# Fitting an antibody Fv to ribosomal protein bS20

The target was small ribosomal subunit protein bS20 from Spirochaetota: MAIHKSVLKRERQTDVARLRNRIIKSKVHTAKLRLEQAIISKDKEDSYARLSTFMSEVDKSVKRGIFQRNKGARLKSRATKKVKIAFNEMLVK

The starting binder was an antibody Fv: VH: DVQLQESGPGLVKPSQSLSLTCTVTGYSITSGAFWNWIRQFPGNELEWMGYIFATGDTDYNPSLKSRISITRDTSKNQFFLQLNPVTTEDTATYYCARTDLRDFTLDYWGQGTLVTVSA VL: DIKMTQSPSLMSASPGEKVTMTCSASSSFSYIYWYQQKPRSSPKPWIYLTSNLASGVPARFSGSGSGTSYSLTISSMEAEDAATYYCQQRYKNLRTFGAGTKLEIK

In silico complex, binder last:
């Protein structure tokens, strides 16, 4: 019984997509950990820089359909709030 | 090419306000970077004064916190230093400089402007 | 309070000599940077993150160190290397410069 060429092509495309999604999710996780490390170190400048990177990785994930838009917005908002609270930036009038 | 240039009065009287402008070309001040003021005293000692980040958030050297304000005008791609009040001890060459977001190097500096505080 | 101690404050070297200057930080966790400044010029990035040469810096320069003690080394002095070198620590968002080492050519 010969396997149809369209089935084999579809399997390769699915495997490529799974790997790509795993890589993107890993980058978001790594960016979150580095942001948390910067906050723990009480380094405000590093925390702003890592927040910028984290937000970029979340936006890439939303663009690729890995995170829903609302989840992406929530992740970014929570991370921003965490940085602002850690450095007392939420005391704006 | 990223370029920074300081401008403002070269002479200020004690108890008055020092105001300087940094004009940035070749890079938007709202794009991921930190925008710093650094000064160099007549004995060549360097002092980091503070920054404004691409988002508008600021941080200052604690030694200056009661006297310093850093602001910006994004439409002109400029950021500003205000130091008030000044004494003769604030006589220095003032530099603006960019922090690279990846390694935190002060990678581009302006030419510097001398400000003399004298009665 | 973060203190940076640079030594020596002034040194001379003949062409071809090995040059080493040091920078001590008051904290064991430091991001150390080196800037070169020539007369009537602004500082230029020279070494970043302790050991990485900034763009355009000759390979005869190197940076090293850990903990609270760091150094800048020139393997073979050249006349163009005469300048003042500043170390700069970056810790908890505070940037602190050393007083500088003025390097002159003999």
């Amino acid at each position: 019984m010969a396997i149809h060429k369209s089935v084999l092509k579809r399997e390769r495309q699915t495997d490529v997509a799974r790997l790509r999604n795993r890589i993107i999710k890993s980058k978001v996780h790594t960016a979150k950990l580095r942001l948390e490390q910067a906050i723990i170190s009480k380094d405000k400048e590093d925390s702003y820089a890592r927040l910028s990177t984290f937000m970029s990785e979340v936006d890439k994930s939303v663009k690729r359909g890995i995170f829903q838009r609302n989840k992406g917005a929530r992740l970014k908002s929570r991370a921003t709030k965490k940085v602002k609270i850690a450095f007392n930036e939420m005391l704006v009038k | 090419d990223v370029q920074l240039q300081e401008s403002g009065p070269g002479l200020v009287k004690p108890s008055q306000s020092l105001s300087l402008t940094c004009t940035v070309t070749g890079y938007s001040i709202t794009s991921g970077a930190f925008w710093n003021w650094i000064r160099q005293f007549p004995g060549n000692e360097l002092e980091w004064m503070g920054y404004i980040f691409a988002t508008g958030d600021t941080d200052y050297n604690p030694s200056l916190k009661s006297r310093i304000s850093i602001t910006r005008d994004t439409s002109k791609n400029q950021f500003f230093l205000q130091l008030n009040p000044v004494t003769t001890e604030d006589t220095a060459t003032y530099y603006c400089a960019r922090t690279d977001l990846r390694d935190f190097t002060l990678d581009y500096w302006g030419q510097g402007t001398l400000v003399t505080v004298s009665a | 309070d973060i203190k940076m101690t640079q030594s020596p404050s002034l040194m001379s070297a003949s062409p071809g000599e090995k040059v080493t200057m040091t920078c001590s930080a008051s904290s064991s966790f430091s991001y150390i940077y080196w800037y070169q400044q020539k007369p009537r010029s602004s500082p230029k990035p020279w070494i970043y993150l302790t050991s990485n040469l900034a763009s355009g810096v000759p390979a005869r320069f190197s940076g090293s160190g850990s903990g609270t003690s760091y150094s800048l080394t020139i393997s073979s002095m050249e006349a163009e290397d005469a300048a003042t070198y500043y170390c700069q620590q970056r810790y908890k968002n505070l940037r602190t410069f050393g007083a500088g080492t003025k390097l002159e050519i003999k």

The site centred on a loop bearing target Lys42 and Asp43 and the helix beginning at Lys44. Target Glu45 lay against heavy Phe34, Tyr51 and Phe104 and formed salt bridges with light Arg90 and Arg95. Further along, target Tyr48 and Ala49 offered surfaces for packing.

All structures and outcomes here were computed rather than measured. Numbering is sequential along each chain, and residues not labelled heavy or light belong to the target. Each trial modified the best design so far, the incumbent.

## Trial 1

One would expect the light Asn93Gln + light Arg95Lys variant to bind far more weakly than the starting design. Light Asn93 had rested against Lys44, and light Arg95 had paired with Glu45; the variant could not be placed reliably. Lysine keeps arginine's charge but lacks its reach and forked hydrogen-bonding group, which may have mattered, although either mutation could have been responsible.

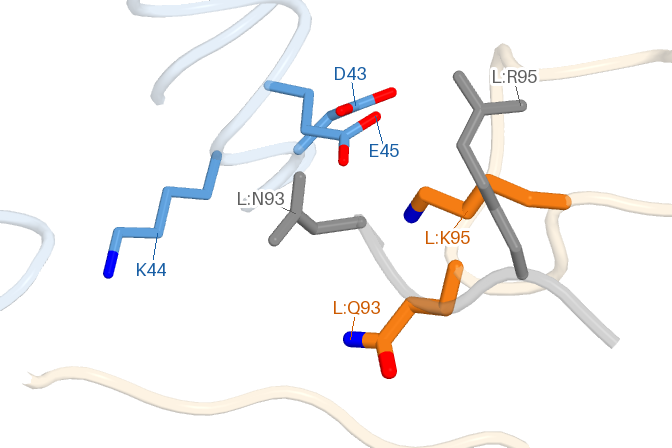
Light Asn93Gln + light Arg95Lys near Asp43, Lys44 and Glu45, with old side chains gray, new ones orange and target residues blue. Throughout, dashed lines are the polar contacts of just the one model drawn; the text counts only contacts that most of the models share.

## Trial 2

Engineered into the incumbent, heavy Thr58Trp + light Arg90Gly greatly loosened predicted binding. Heavy Thr58 had only grazed Lys44, whereas light Arg90 had bridged Asp43 and Glu45. No convincing complex emerged. Removing a positive charge from these acids was a plausible cause, but the bulky tryptophan was never tested alone.

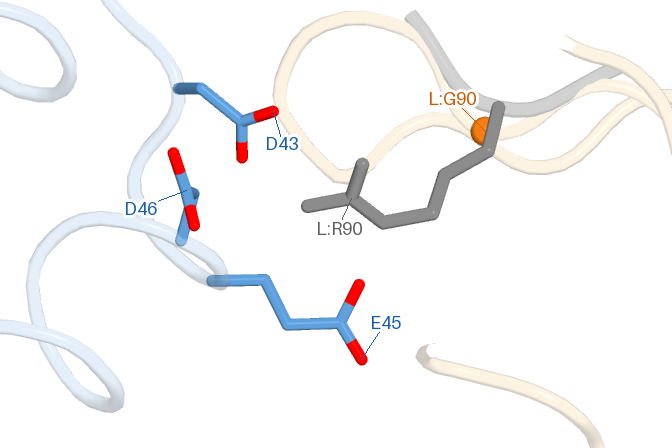
Light Arg90Gly, laid onto the earlier pose, near Asp43, Glu45 and Asp46.

## Trial 3

With heavy Asp57Val + heavy Arg102Asp, the binder was predicted to bind more avidly, and it became the incumbent. Heavy Arg102 had lacked a steady partner; the aspartate formed a salt bridge with Arg50, perhaps turning repulsion into attraction. Heavy Val57 still packed against Tyr48 but gave up a salt bridge to Lys84. The pair prevailed despite further losses, including the bridge from heavy Asp59 to Lys44, though neither mutation could be credited alone.

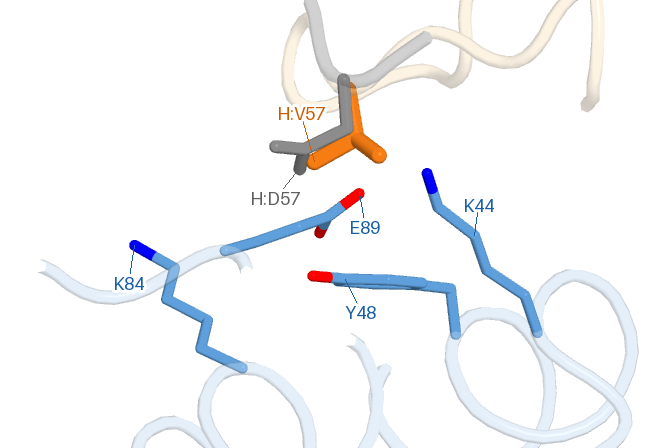
Heavy Asp57Val with Lys44, Tyr48, Lys84 and Glu89.

## Trial 4

The binder was altered by heavy Phe34Tyr + heavy Asp102Arg. Its modelled grip was thereby sharply loosened, leaving no dependable pose. Restoring arginine removed the acidic partner of Arg50, while tyrosine added a hydroxyl to a ring that had lain against Glu45 and Ala49. Repulsion, crowding or both could have followed.

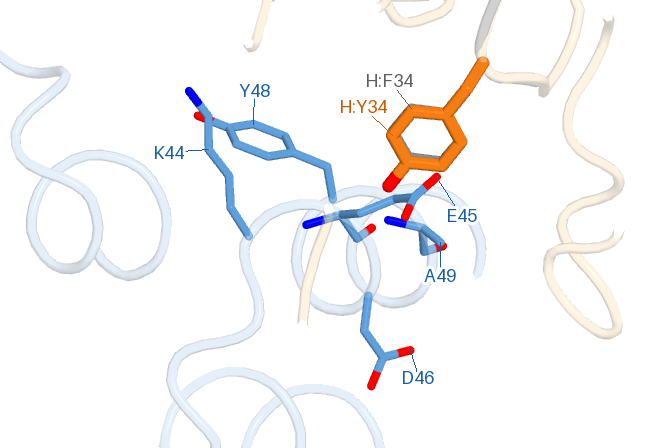
Heavy Phe34Tyr, laid onto the earlier pose, near Glu45, Tyr48 and Ala49.

## Trial 5

Heavy Phe104Val + light Asn93Thr, compared with the incumbent, was predicted to reduce affinity severely. Heavy Phe104 had covered Glu45, Asp46 and Ala49, and light Asn93 had hydrogen-bonded to the Glu45 backbone. Short, branched replacements may have failed to reach these partners, but the complex was too uncertain to tell.

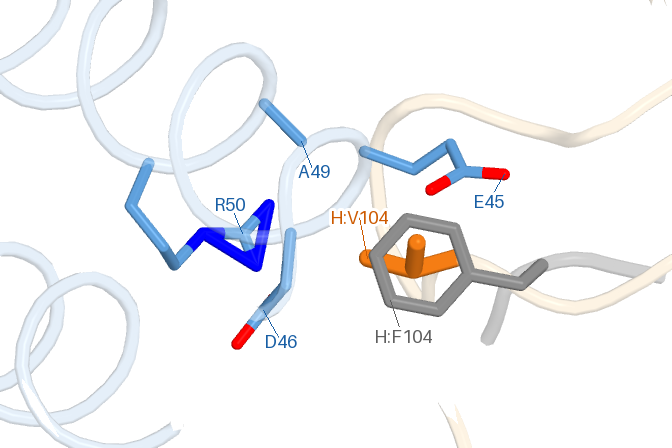
Heavy Phe104Val with Glu45, Asp46, Ala49 and Arg50.

## Trial 6

One would expect the heavy Phe104His variant to bind more tightly than the incumbent, which it replaced. Histidine relinquished Ala49 but still packed against Glu45 and Asp46, now hydrogen-bonding to both. A ring able to donate hydrogen bonds probably suited this acidic patch. Elsewhere, heavy Phe34 gained contact with Tyr48 and light Asn93 bonded to the Lys44 backbone, while light Arg90 lost its bridge to Glu45.

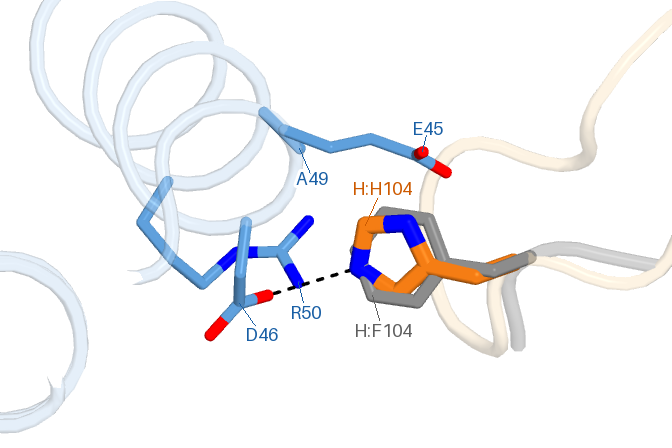
Heavy Phe104His with Glu45, Asp46, Ala49 and Arg50.

## Trial 7

Engineered into the incumbent, light Asn93Ser roughly preserved predicted binding and was not retained. Asparagine had touched Lys44 and bonded to its backbone; serine instead hydrogen-bonded to Asp43 and the Glu45 backbone. One set of polar contacts apparently compensated for the other.

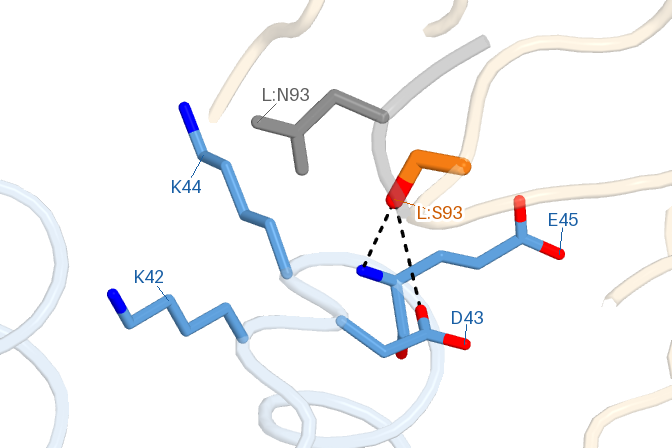
Light Asn93Ser with Lys42, Asp43, Lys44 and Glu45.

## Trial 8

With heavy Phe53Leu + heavy Thr58Glu, the binder was expected to bind much as before, so the incumbent stayed. Leucine only brushed Tyr48, where phenylalanine had packed, without evident net cost. Heavy position 58 kept its hydrogen bond to Lys44, presumably because that bond used the binder's backbone.

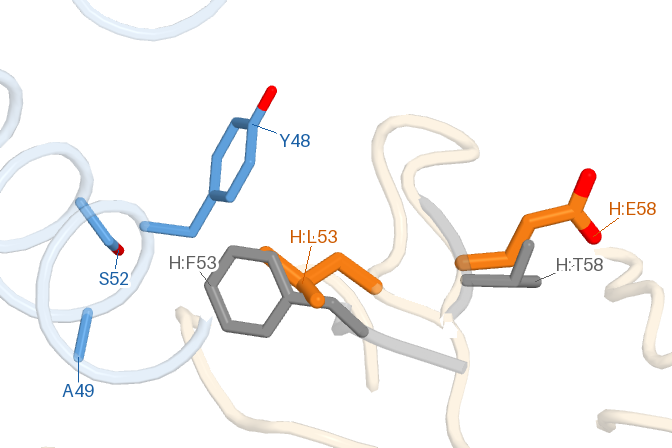
Heavy Phe53Leu + heavy Thr58Glu with Tyr48, Ala49 and Ser52.

## Trial 9

The binder was altered by heavy His104Phe + light Asn93Gly. Its computed grip stayed about the same, and neither mutation was kept. Phenylalanine exchanged histidine's hydrogen bonds for contact with Ala49, glycine let go of Lys44, and light Arg90 recovered its bridge to Glu45. Since histidine had earlier outperformed phenylalanine, the glycine may have offset the reversal by letting the light-chain loop resettle.

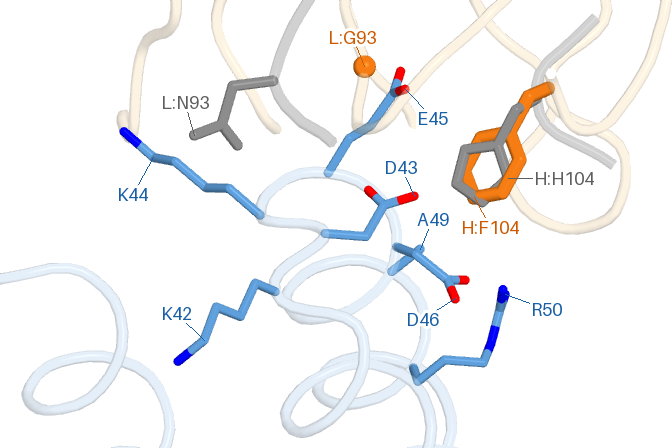
Heavy His104Phe + light Asn93Gly with Lys42 through Asp46, Ala49 and Arg50.

## Trial 10

Heavy Thr58Ile + heavy Thr99Gly was predicted to enhance affinity, and both mutations were carried forward. Their own contacts explained little: isoleucine kept the backbone bond to Lys44, and glycine lost threonine's faint touch on Glu45. The benefit may have been indirect, as heavy Phe53 reached Ser52 and light Arg90 regained Glu45, although heavy Phe34 left Tyr48.

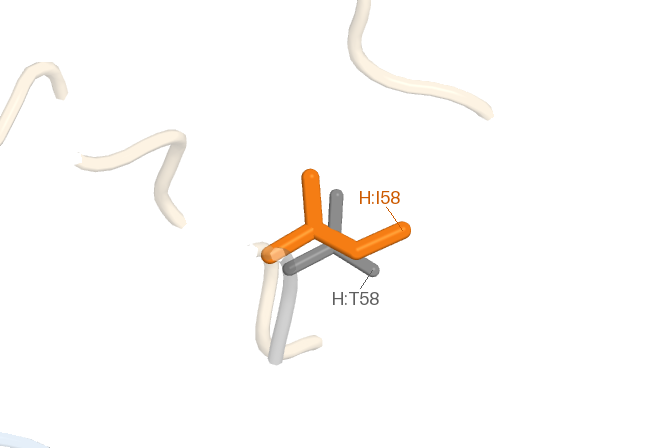
Heavy Thr58Ile, with no target residue close enough to draw.

## Trial 11

One would expect the heavy Phe34Ala variant to bind more weakly than the incumbent. Alanine still met Glu45 but no longer reached Ala49. Heavy Phe53 shifted from Ser52 to Ala49, and light Asn93 lost its bonds to the Lys42 and Lys44 backbone, suggesting that the missing ring had helped seat the wider interface.

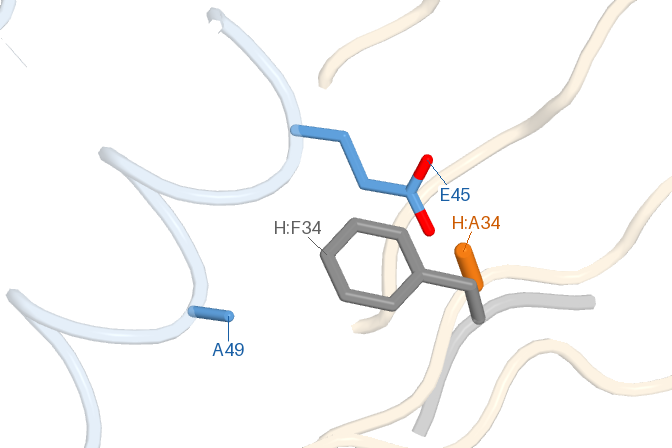
Heavy Phe34Ala with Glu45 and Ala49.

## Trial 12

Engineered into the incumbent, heavy Val57Thr + light Arg95Tyr drastically loosened modelled binding, and no trustworthy pose remained. Threonine put a hydroxyl where valine had met Tyr48, and tyrosine could not replace the salt bridge to Glu45. Together with trial 1, this implicated light Arg95 without isolating it.

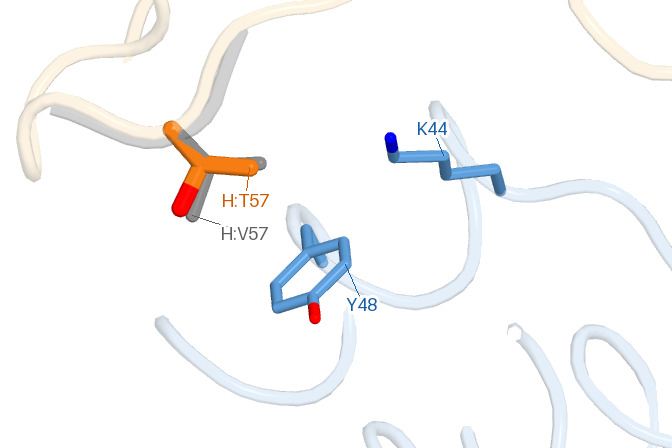
Heavy Val57Thr, laid onto the earlier pose, near Lys44 and Tyr48.

## Trial 13

With light Tyr31Phe + light Arg90His, the binder was predicted to bind far less avidly, and its placement became uncertain. Light Tyr31 had merely skimmed Asp43, while light Arg90 had paired with Asp43 and Glu45. Histidine, shorter and mostly uncharged, was therefore the likelier cause.

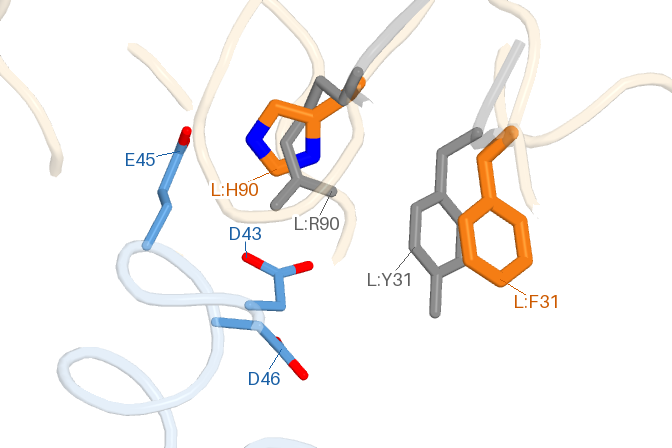
Light Tyr31Phe + light Arg90His, laid onto the earlier pose, near Asp43, Glu45 and Asp46.

## Trial 14

The binder was altered by heavy Phe34Val. Its predicted grip was thereby loosened. Valine scarcely reached Glu45 and missed Ala49, while heavy His104 lost its hydrogen bond to Glu45. As with alanine, a smaller nonpolar side chain seemed unable to fill the ring's place.

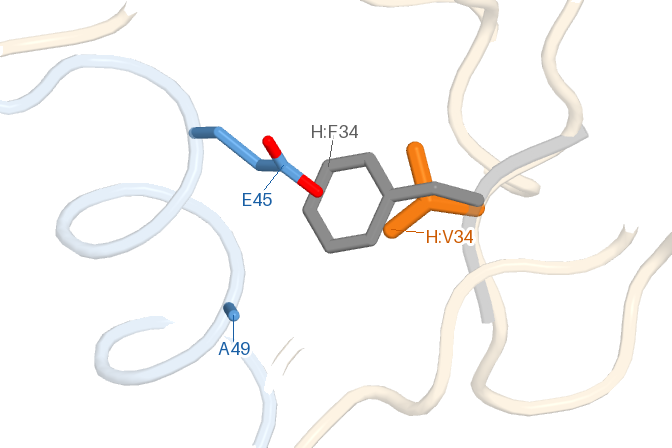
Heavy Phe34Val with Glu45 and Ala49.

## Trial 15

Heavy Ile58Val, compared with the incumbent, was predicted to leave affinity about the same, so isoleucine stayed. The backbone hydrogen bond to Lys44 persisted, as it had with threonine and glutamate, consistent with a position tolerant of moderately sized side chains.

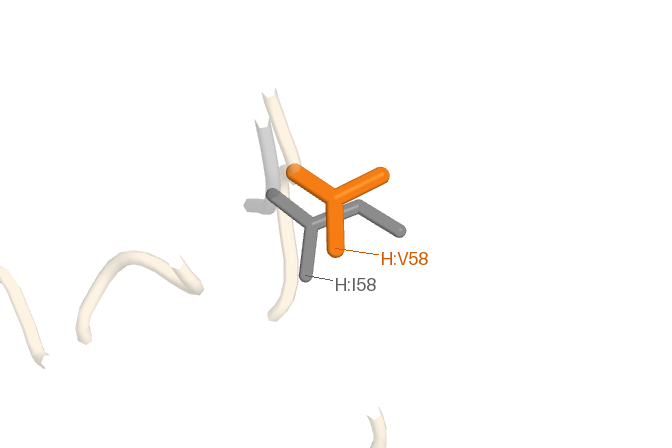
Heavy Ile58Val, with no target residue close enough to draw.

## Trial 16

One would expect the heavy Tyr51Lys variant to bind far more weakly than the incumbent. Tyrosine had packed against Glu45, and its replacement alone left no credible complex. Although lysine offered a complementary charge, its flexible chain probably could not supply the ring's broad, rigid surface.

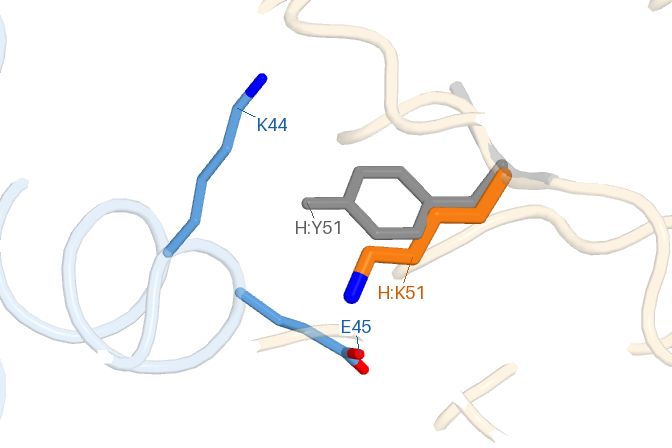
Heavy Tyr51Lys, laid onto the earlier pose, near Lys44 and Glu45.

## Trial 17

Engineered into the incumbent, heavy Phe53Val + light Arg90Phe greatly loosened computed binding, with no reliable pose. The mutations removed a ring lying against Tyr48 and Ser52 and the charge bridging Asp43 and Glu45. Leucine had been tolerated at heavy position 53, so suspicion fell mainly on the lost arginine.

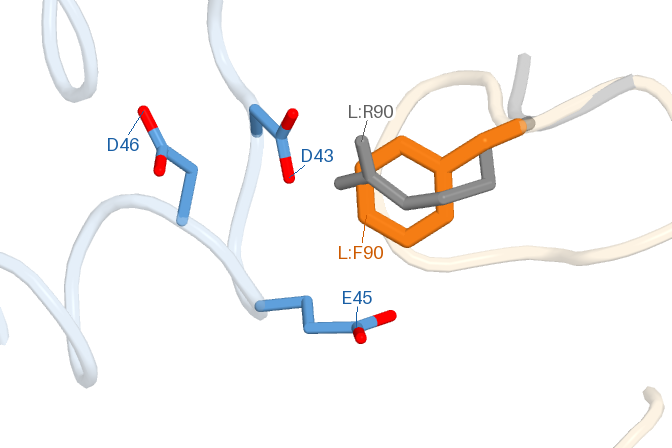
Light Arg90Phe, laid onto the earlier pose, near Asp43, Glu45 and Asp46.

## The final design and the target's preferences

The best design came from trial 10 and was predicted to bind far better than the start. It carried Asp57Val + Thr58Ile + Thr99Gly + Arg102Asp + Phe104His, all in the heavy chain.

Its sequence was: VH: DVQLQESGPGLVKPSQSLSLTCTVTGYSITSGAFWNWIRQFPGNELEWMGYIFATGVIDYNPSLKSRISITRDTSKNQFFLQLNPVTTEDTATYYCARGDLDDHTLDYWGQGTLVTVSA VL: DIKMTQSPSLMSASPGEKVTMTCSASSSFSYIYWYQQKPRSSPKPWIYLTSNLASGVPARFSGSGSGTSYSLTISSMEAEDAATYYCQQRYKNLRTFGAGTKLEIK

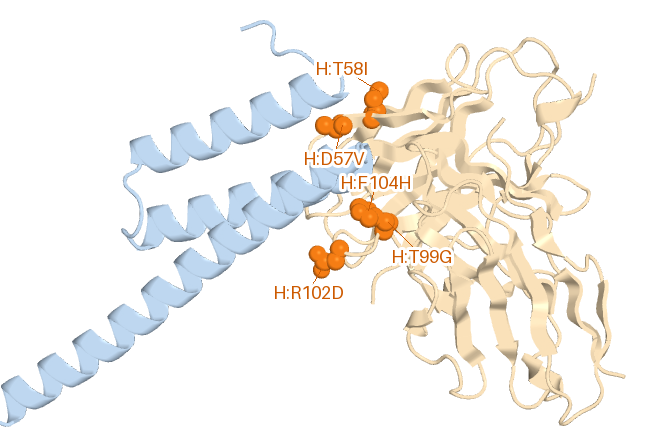
The final complex, with the target pale blue, the binder pale orange and side chains differing from the start as orange spheres.

The predictions favored surrounding Glu45 with both rings and positive charge. The clearest evidence concerned heavy Phe34, where smaller side chains fared worse, and heavy Tyr51, where lysine fared far worse. They also favored keeping light Arg90 and light Arg95: every variant replacing either fared far worse, though each carried a second mutation.

Around this core, the preferred design offered Glu45 and Asp46 a hydrogen-bonding ring in heavy His104, met Lys44 and Arg50 with the acids heavy Asp59 and heavy Asp102, and covered Tyr48 and Ala49 with nonpolar heavy Phe53, Val57 and Leu101. Heavy position 58 and light position 93 allowed some variation. The changes to avoid, by these predictions, were those that stripped aromatic packing or arginine partners from the target's acidic patch.